# Designing a nanobody against a prophage maintenance system killer protein

The target is a bacterial prophage maintenance system killer protein. The binding site is a largely hydrophobic helical surface, edged by acidic side chains and arginine-bearing loops.

Target sequence: MTAERHEPRWLSRLVLDAIQHDTIATHGGLPGFRDESALESALTRPRHRFAYGETADVAELGAAYGYAIARNHPYVDGNKRTAFLAMVVFVELNGLRFEATEADVVDVMLRLAAGEIQEADLAEWLRKRTAARS

Starting nanobody: EVQLVESGGGLVQPGGSLRLSCAASGFFIIIYTMSWVRQAPGKGLEWIGRIYLDGSTNYNPSLQSLVTISRDNSKNTLYLQMNSLRAEDTATYYCARSLLVYSEIIAYWGQGTTVTVSS

Predicted starting complex, target first:
Amino acid sequence: MTAERHEPRWLSRLVLDAIQHDTIATHGGLPGFRDESALESALTRPRHRFAYGETADVAELGAAYGYAIARNHPYVDGNKRTAFLAMVVFVELNGLRFEATEADVVDVMLRLAAGEIQEADLAEWLRKRTAARS
Amino acid sequence: EVQLVESGGGLVQPGGSLRLSCAASGFFIIIYTMSWVRQAPGKGLEWIGRIYLDGSTNYNPSLQSLVTISRDNSKNTLYLQMNSLRAEDTATYYCARSLLVYSEIIAYWGQGTTVTVSS
């Protein structure tokens, strides 16, 4: 018996553009792409995981976005914050609530920037901070 | 610069309906939790409700039969539909944005639009 598959709402290019704009407007830096195809690749990663039989929850799919954006480094500036916000926006877009302390957020963004967190660990980090809405 | 500009307020008779608008600039509402809040003359702030990124809403239970929050992401505009208005619904109505994309803490407010419900 196969598990039921629930296709989530995916991040669109428009949503990613809004996230990046917000990141630059709030925290500074230069807008624009270092490598636009690297973003498109990152947006494809969680859809590919879902399509090819992986039984991924919202946290794993969100982490796939965050990890891929941080690793692929598609923007001139703001990659780590954009990677983080992509995860959060994905879980919230799919009807869940993200909650974390400021210290937790700073820590995960620093670890993403340093390449010190693997995708599975990022998924667990996100899962622990994601819940059903009350 | 974050700006929220409410409009659509005015004088309305008891039992009437009104739709308020909130034009947002400096950010995109599609990635924020947005709220409506009101303040009656001489009273504290009263939370009306919020709309989440997925389009779902949560309302103050005392108001939920009277109000509907919606948005148009392409116009970057939030709406509040109010029906069956009563004198106690006279207030200044504020559109509000959360502090962070994932926070329900309200940090940015418009100047408000005044609704007066009177015969």

All structures and binding effects here are computed, not measured. Numbering is sequential along each chain rather than by an antibody scheme. Each variant is built on, and compared with, the best design so far, called the template.

## CDR1 and CDR2 on the helices and loops

The first variant is Gly26Asp + Tyr52Ile. In CDR1, Gly26 grazes target His21, while in CDR2, Tyr52 rests against target Arg133. Due to these edits, the predicted interaction is severely undermined. No reliable bound arrangement emerges, so contacts cannot tell us which edit is responsible.

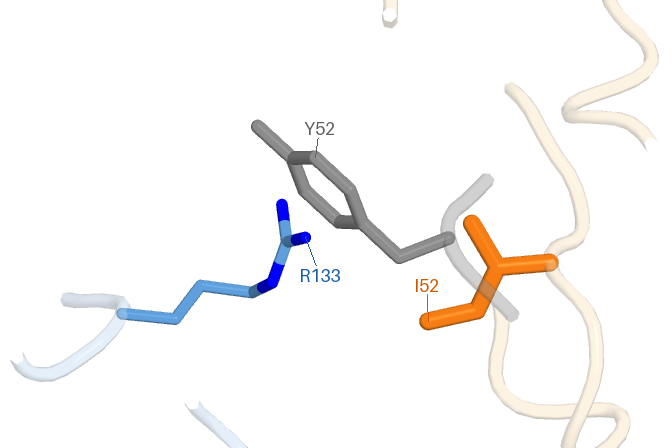
Tyr52Ile beside target Arg133, with the old side chain in gray, the new one in orange and the target in blue. Here and below, any dashes link polar atoms that lie close in one sampled model; the text follows the consensus of the predictions, so the two can differ.

Ile31Leu + Tyr52Asn changes the same tyrosine along with CDR1's Ile31, which sits against target Ala18, Ile19, Asp22 and Val89. The computed call on binding is strongly unfavorable. Leu31 misses target Asp22. Asn52 still touches target Arg133 and hydrogen-bonds to target Arg97, but binder Ser56 loses its hydrogen bond to Arg133. Either loop may fit less well.

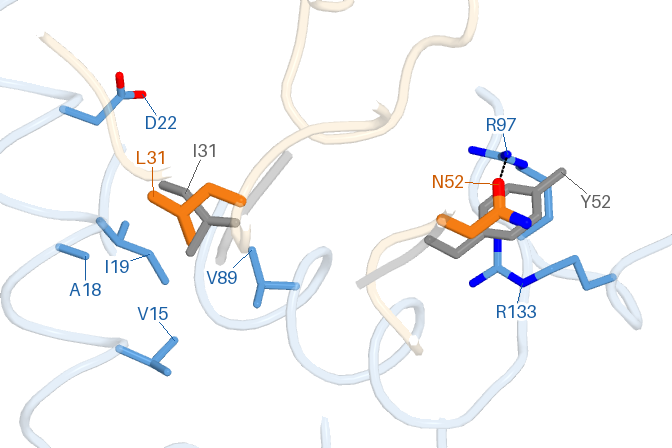
Ile31Leu + Tyr52Asn with target Ala18, Ile19, Asp22, Val89, Arg97 and Arg133.

Tyr52Ile + Tyr102Phe edits the ring on target Arg133 and the CDR3 ring on target Phe84, Val88 and Phe98. If this pair goes ahead, the template is expected to be by far the better binder. Again no dependable pose appears, which casts suspicion on the shared Tyr52Ile without isolating it.

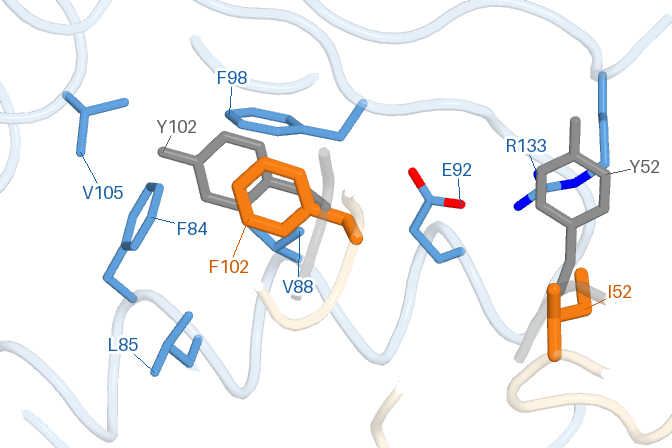
Tyr52Ile + Tyr102Phe with target Phe84, Val88, Phe98 and Arg133.

## The hydrophobic patch and target Arg133

In Asn58Asp + Tyr102Pro, Asn58 has no lasting target contact, whereas Tyr102 covers the hydrophobic patch around target Phe84. Following these edits, the nanobody is predicted to bind far less tightly. Neither new residue holds onto the target. Binder Val101 takes over the patch, and binder Glu104 loses its salt bridge to target Arg97. Proline probably costs aromatic surface and reshapes CDR3.

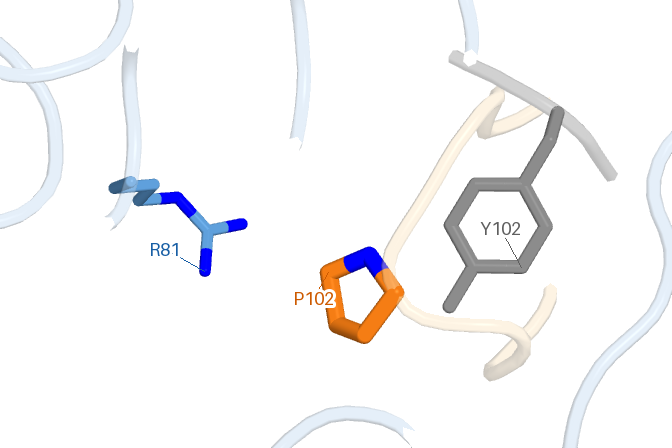
Tyr102Pro near target Arg81, with the old binder laid onto the new pose.

Ile31Met + Tyr52Asp replaces the branched side chain on the target helices and the ring on target Arg133. Due to this pair, the modelled interaction is greatly weakened. The binder cannot be placed with confidence, leaving the cause unresolved.

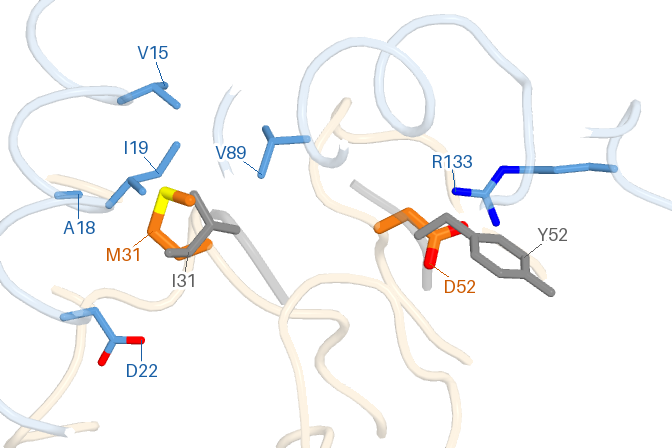
Ile31Met + Tyr52Asp with target Ala18, Ile19, Asp22, Val89 and Arg133.

Tyr52Asn + Tyr102Phe alters the contacts with both target Arg133 and the hydrophobic patch. Evaluated for binding, it draws an unfavorable prediction. Phe102 shifts to target Thr101 and Glu102, while binder Leu100 and Val101 move onto the patch. Asn52 stays against Arg133, but binder Ser56 loses its hydrogen bond there. The rearrangement apparently does not make up for what the tyrosines supply.

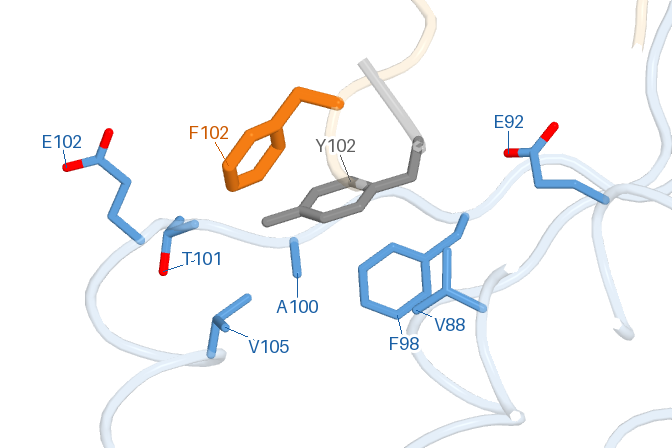
Tyr102Phe with target Val88, Phe98, Thr101 and Glu102.

Tyr52Thr changes only the residue lying against target Arg133. If it goes ahead, the template is predicted to remain much the stronger binder. There is no trustworthy pose to inspect, but this edit alone is enough to do the damage. A short, branched side chain plausibly cannot replace a flat ring against arginine.

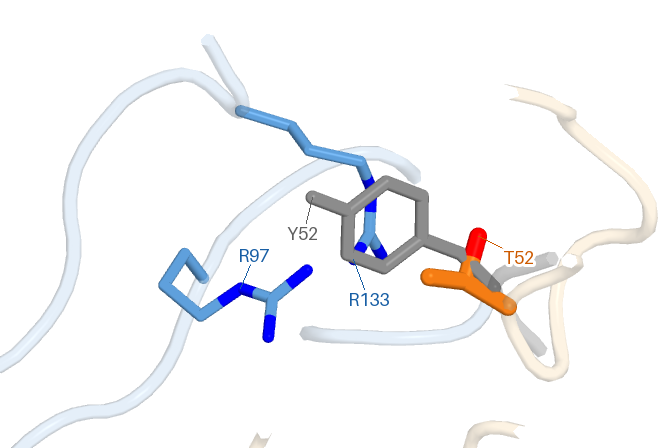
Tyr52Thr with target Arg97 and Arg133.

## The rim around target Glu92 and Arg97

Glu104Tyr replaces a CDR3 residue that touches target Arg97 and forms a salt bridge with it. Due to this edit, the predicted interaction is reinforced, and the variant becomes the template. Tyr104 keeps the contact without the charge pairing. Exposed salt bridges often contribute little because water competes for both partners, so a broad ring may serve better here.

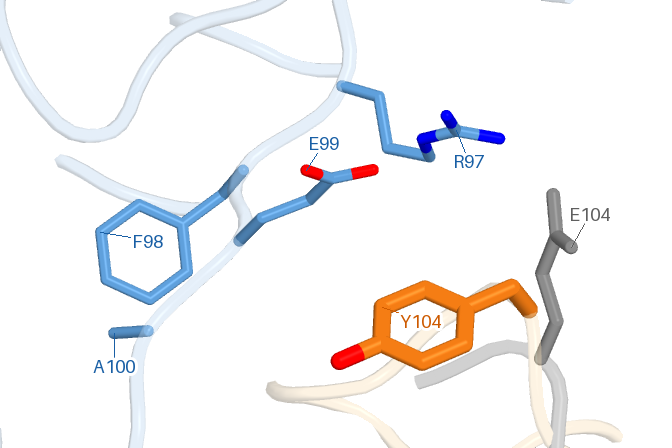
Glu104Tyr with target Arg97, Phe98, Glu99 and Ala100.

Next is Leu53Ile + Ile105Thr. Leu53 in CDR2 meets target Val89, Glu92 and Leu93, while Ile105 in CDR3 makes no persistent contact. The computed call is favorable, and both edits join the template. Ile53 keeps target Glu92 and Leu93, and Thr105 stays off the interface. Binder Tyr102 gains target Leu85, and binder Tyr104 gains target Glu92. CDR3 may be settling more snugly, though neither edit can claim that alone.

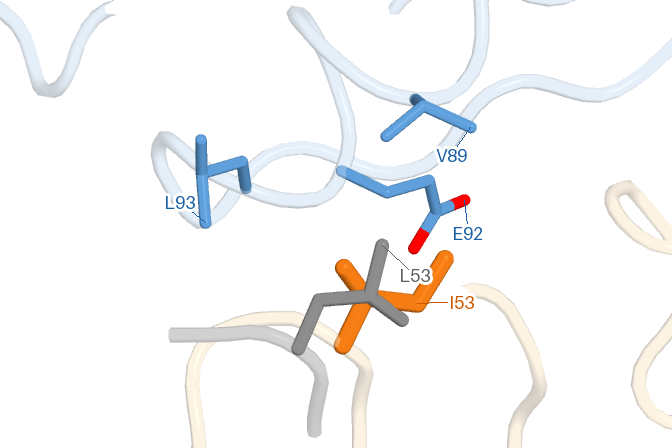
Leu53Ile with target Val89, Glu92 and Leu93.

## The target's arginines and the neighboring patch

Asp54Thr + Tyr102Arg changes two well-connected residues. Asp54 has a salt bridge to target Arg133, a backbone hydrogen bond with target Arg9 and contact with target Leu93. Tyr102 now touches target Phe84, Leu85, Phe98 and Val105 and hydrogen-bonds to target Glu102. Following these edits, binding is expected to be much weaker. Thr54 keeps the other contacts but loses the salt bridge, and Arg102 only brushes target Glu102. A charged side chain probably suits the greasy patch poorly, and the lost bridge may add to the cost.

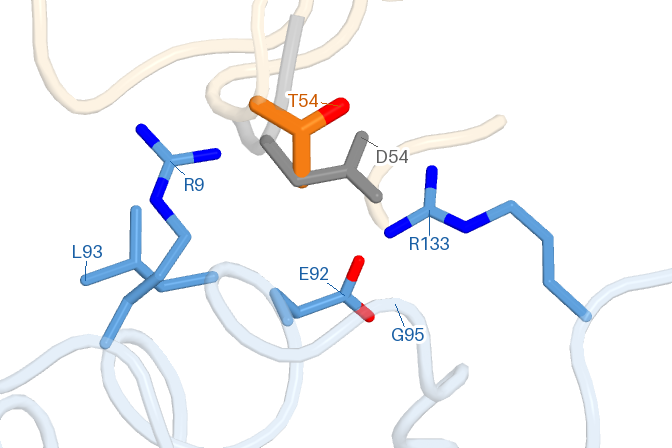
Asp54Thr with target Arg9, Leu93 and Arg133.

Tyr52Asp, now on its own, swaps the ring against target Arg133 for an acid. Due to this edit, the computed interaction is badly undermined. Asp52 does form a salt bridge with Arg133, but the hydrogen bonds from binder Ser56 to that arginine and from binder Tyr104 to target Glu92 disappear. Charge complementarity seems a poor substitute for the ring and the network around it.

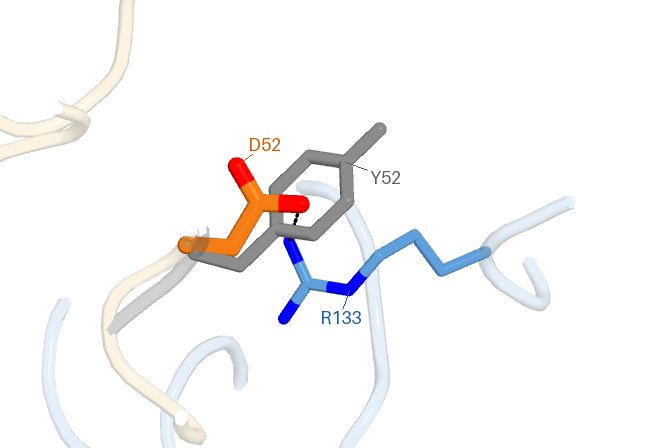
Tyr52Asp beside target Arg133.

Tyr52Asn + Tyr104Glu replaces that ring and restores the original glutamate. In the template, Tyr104 lies against target Glu92 and Arg97 and hydrogen-bonds to target Glu92 and Arg133. The predicted effect on binding is unfavorable. Asn52 still touches Arg133, and Glu104 recovers its salt bridge to Arg97 but lacks the tyrosine's other links. Both edits may contribute.

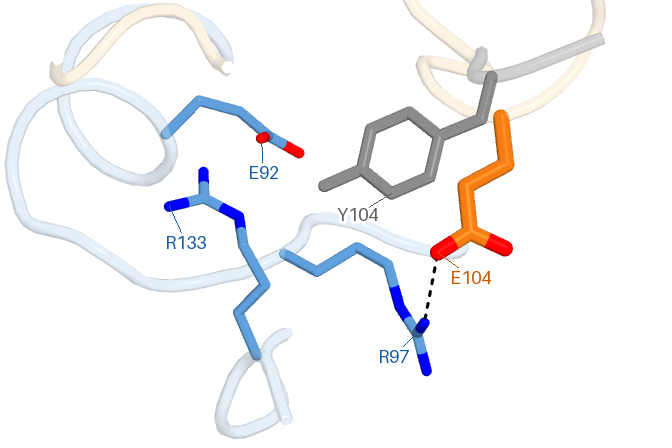
Tyr104Glu with target Glu92, Arg97 and Arg133.

Tyr52Trp + Tyr104Trp enlarges both rings that meet target Arg133. If these edits go ahead, the template is expected to bind far better than the variant. Trp52 retains the arginine contact, while Trp104 lies on target Arg97 and Glu99 without the tyrosine's hydrogen bonds. Binder Tyr102 also loses target Phe84. Aromatic character alone appears insufficient for at least one of these positions.

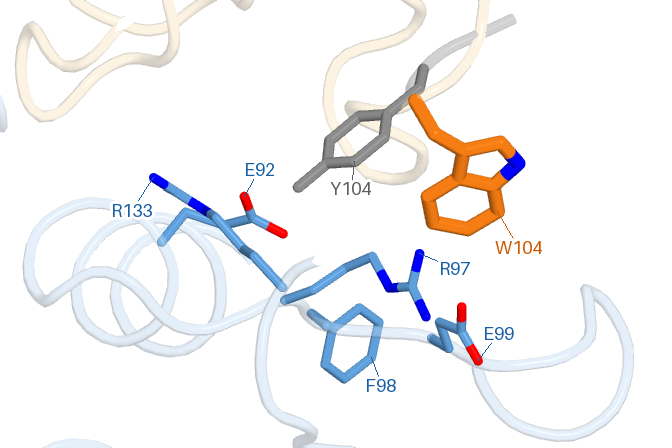
Tyr104Trp with target Glu92, Arg97, Glu99 and Arg133.

Tyr52Ser + Asp54Ser removes both the CDR2 ring and the acid that engage target Arg133. Following this pair, the nanobody is modelled to bind much less tightly. Ser52 hardly reaches the arginine, Ser54 keeps only target Arg9 and Leu93, and binder Ser56 loses its hydrogen bond. The likely explanation is that CDR2 has all but let go of Arg133.

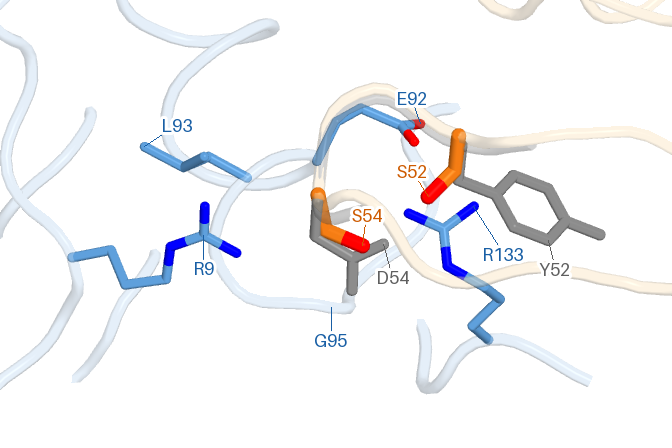
Tyr52Ser + Asp54Ser with target Arg9, Leu93 and Arg133.

## Binder positions 102 and 52

Tyr102Trp + Ile106Pro edits the ring on the hydrophobic patch and a CDR3 residue with no stable target contact. Due to these edits, the predicted interaction is strengthened, and both are carried into the template. Trp102 covers target Phe84, Leu85, Val88 and Phe98, giving up target Val105 and the hydrogen bond to target Glu102. Pro106 remains out of contact. The larger ring may fill the patch better and proline may stiffen the loop, but their effects cannot be separated.

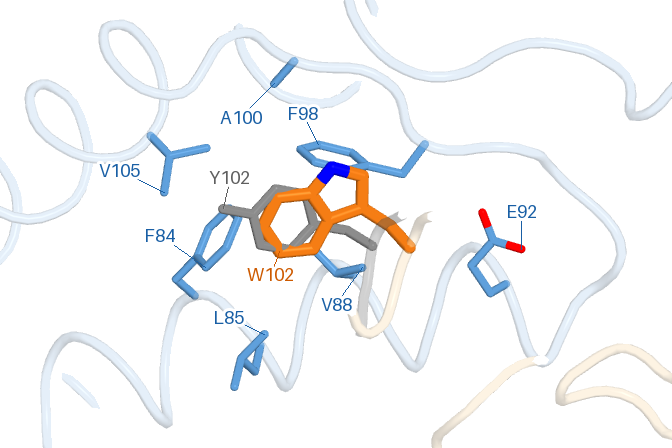
Tyr102Trp with target Phe84, Leu85, Val88, Phe98 and Val105.

Tyr52Gln puts a flexible amide in place of the ring on target Arg133. The computed call is unfavorable. Gln52 keeps that contact and binder Trp102 gains a backbone hydrogen bond with target Arg97, but binder Tyr104 no longer nestles against target Glu92. Glutamine probably has the reach without the broad, rigid face.

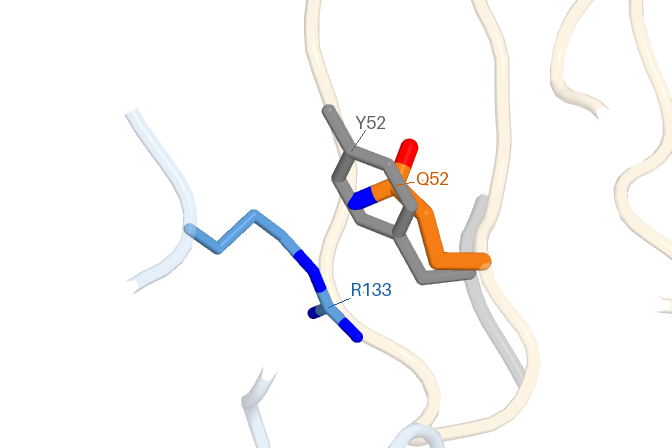
Tyr52Gln beside target Arg133.

Tyr52Ala + Trp102Leu shrinks the side chains on target Arg133 and the hydrophobic patch. If it goes ahead, the template is predicted to be the better binder by a wide margin. Ala52 scarcely meets the arginine, and binder Ser56 loses its hydrogen bond. Leu102 gains a backbone hydrogen bond with target Arg97 but drops target Leu85. Less buried surface at both sites is a reasonable explanation.

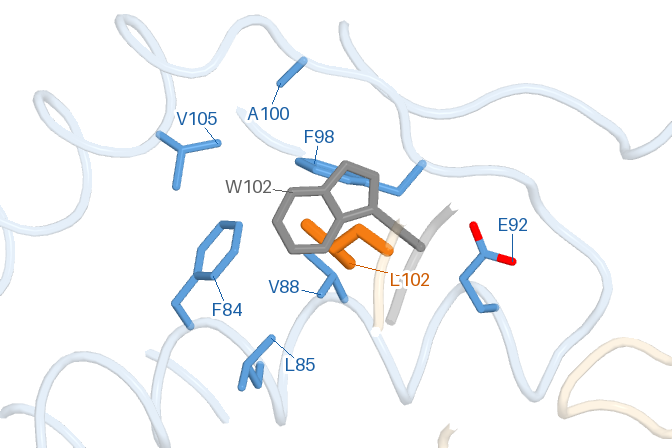
Trp102Leu with target Phe84, Leu85, Val88 and Phe98.

Tyr52Asn + Trp102Phe gives the same two sites an amide and a smaller ring. Following these edits, the nanobody is expected to bind far less tightly. Asn52 still contacts target Arg133, Phe102 keeps the patch except for target Leu85, and binder Tyr104 loses its packing against target Glu92. These modest changes do not fully explain so large a drop.

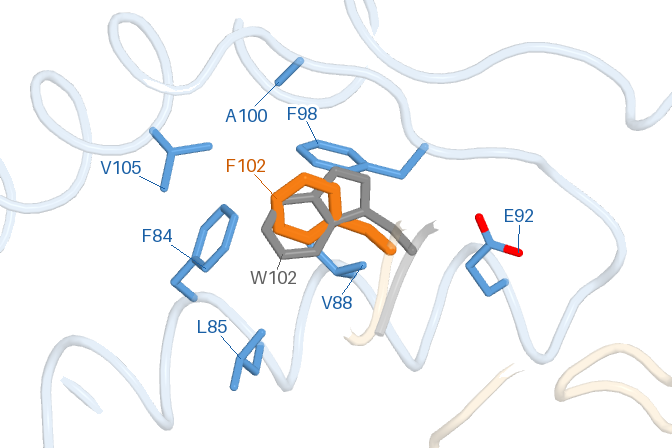
Trp102Phe with target Phe84, Leu85, Val88 and Phe98.

## The whole interface

The best design carries Leu53Ile + Tyr102Trp + Glu104Tyr + Ile105Thr + Ile106Pro. It is predicted to bind far better than the starting nanobody, with a confidently modelled interface.

Final sequence: EVQLVESGGGLVQPGGSLRLSCAASGFFIIIYTMSWVRQAPGKGLEWIGRIYIDGSTNYNPSLQSLVTISRDNSKNTLYLQMNSLRAEDTATYYCARSLLVWSYTPAYWGQGTTVTVSS

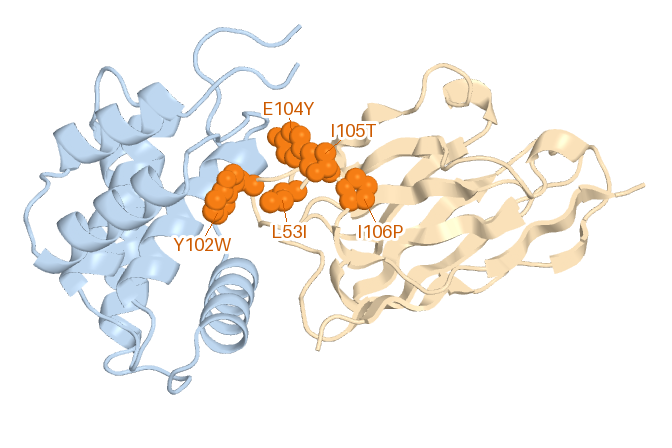
The final complex, with the target in pale blue, the binder in pale orange and side chains that differ from the start as orange spheres.

The predictions favor a binder that surrounds target Arg133 with Tyr52 for packing, Asp54 for a salt bridge, and Ser56 and Tyr104 for hydrogen bonds. Tyrosine also does better than glutamate at binder position 104, where it spans target Glu92 and Arg97. On the patch of target Phe84, Leu85, Val88 and Phe98, they favor a large aromatic at binder position 102, with tryptophan doing best alongside Pro106.

Binder Ile53, introduced with Thr105, covers target Glu92 and Leu93. CDR1 stays as it began, with hydrophobic Phe28, Ile30 and Ile31 on the target helices and Tyr32 hydrogen-bonded to target Asp22, although no variant isolates their roles.

Above all, the predictions argue against replacing binder Tyr52, since every variant that does so falls behind, even one that gains a salt bridge to Arg133. On the weaker evidence of paired edits, they also discourage removing the acid at binder position 54, enlarging 104 to tryptophan, or putting proline, arginine or a smaller hydrophobic side chain at 102.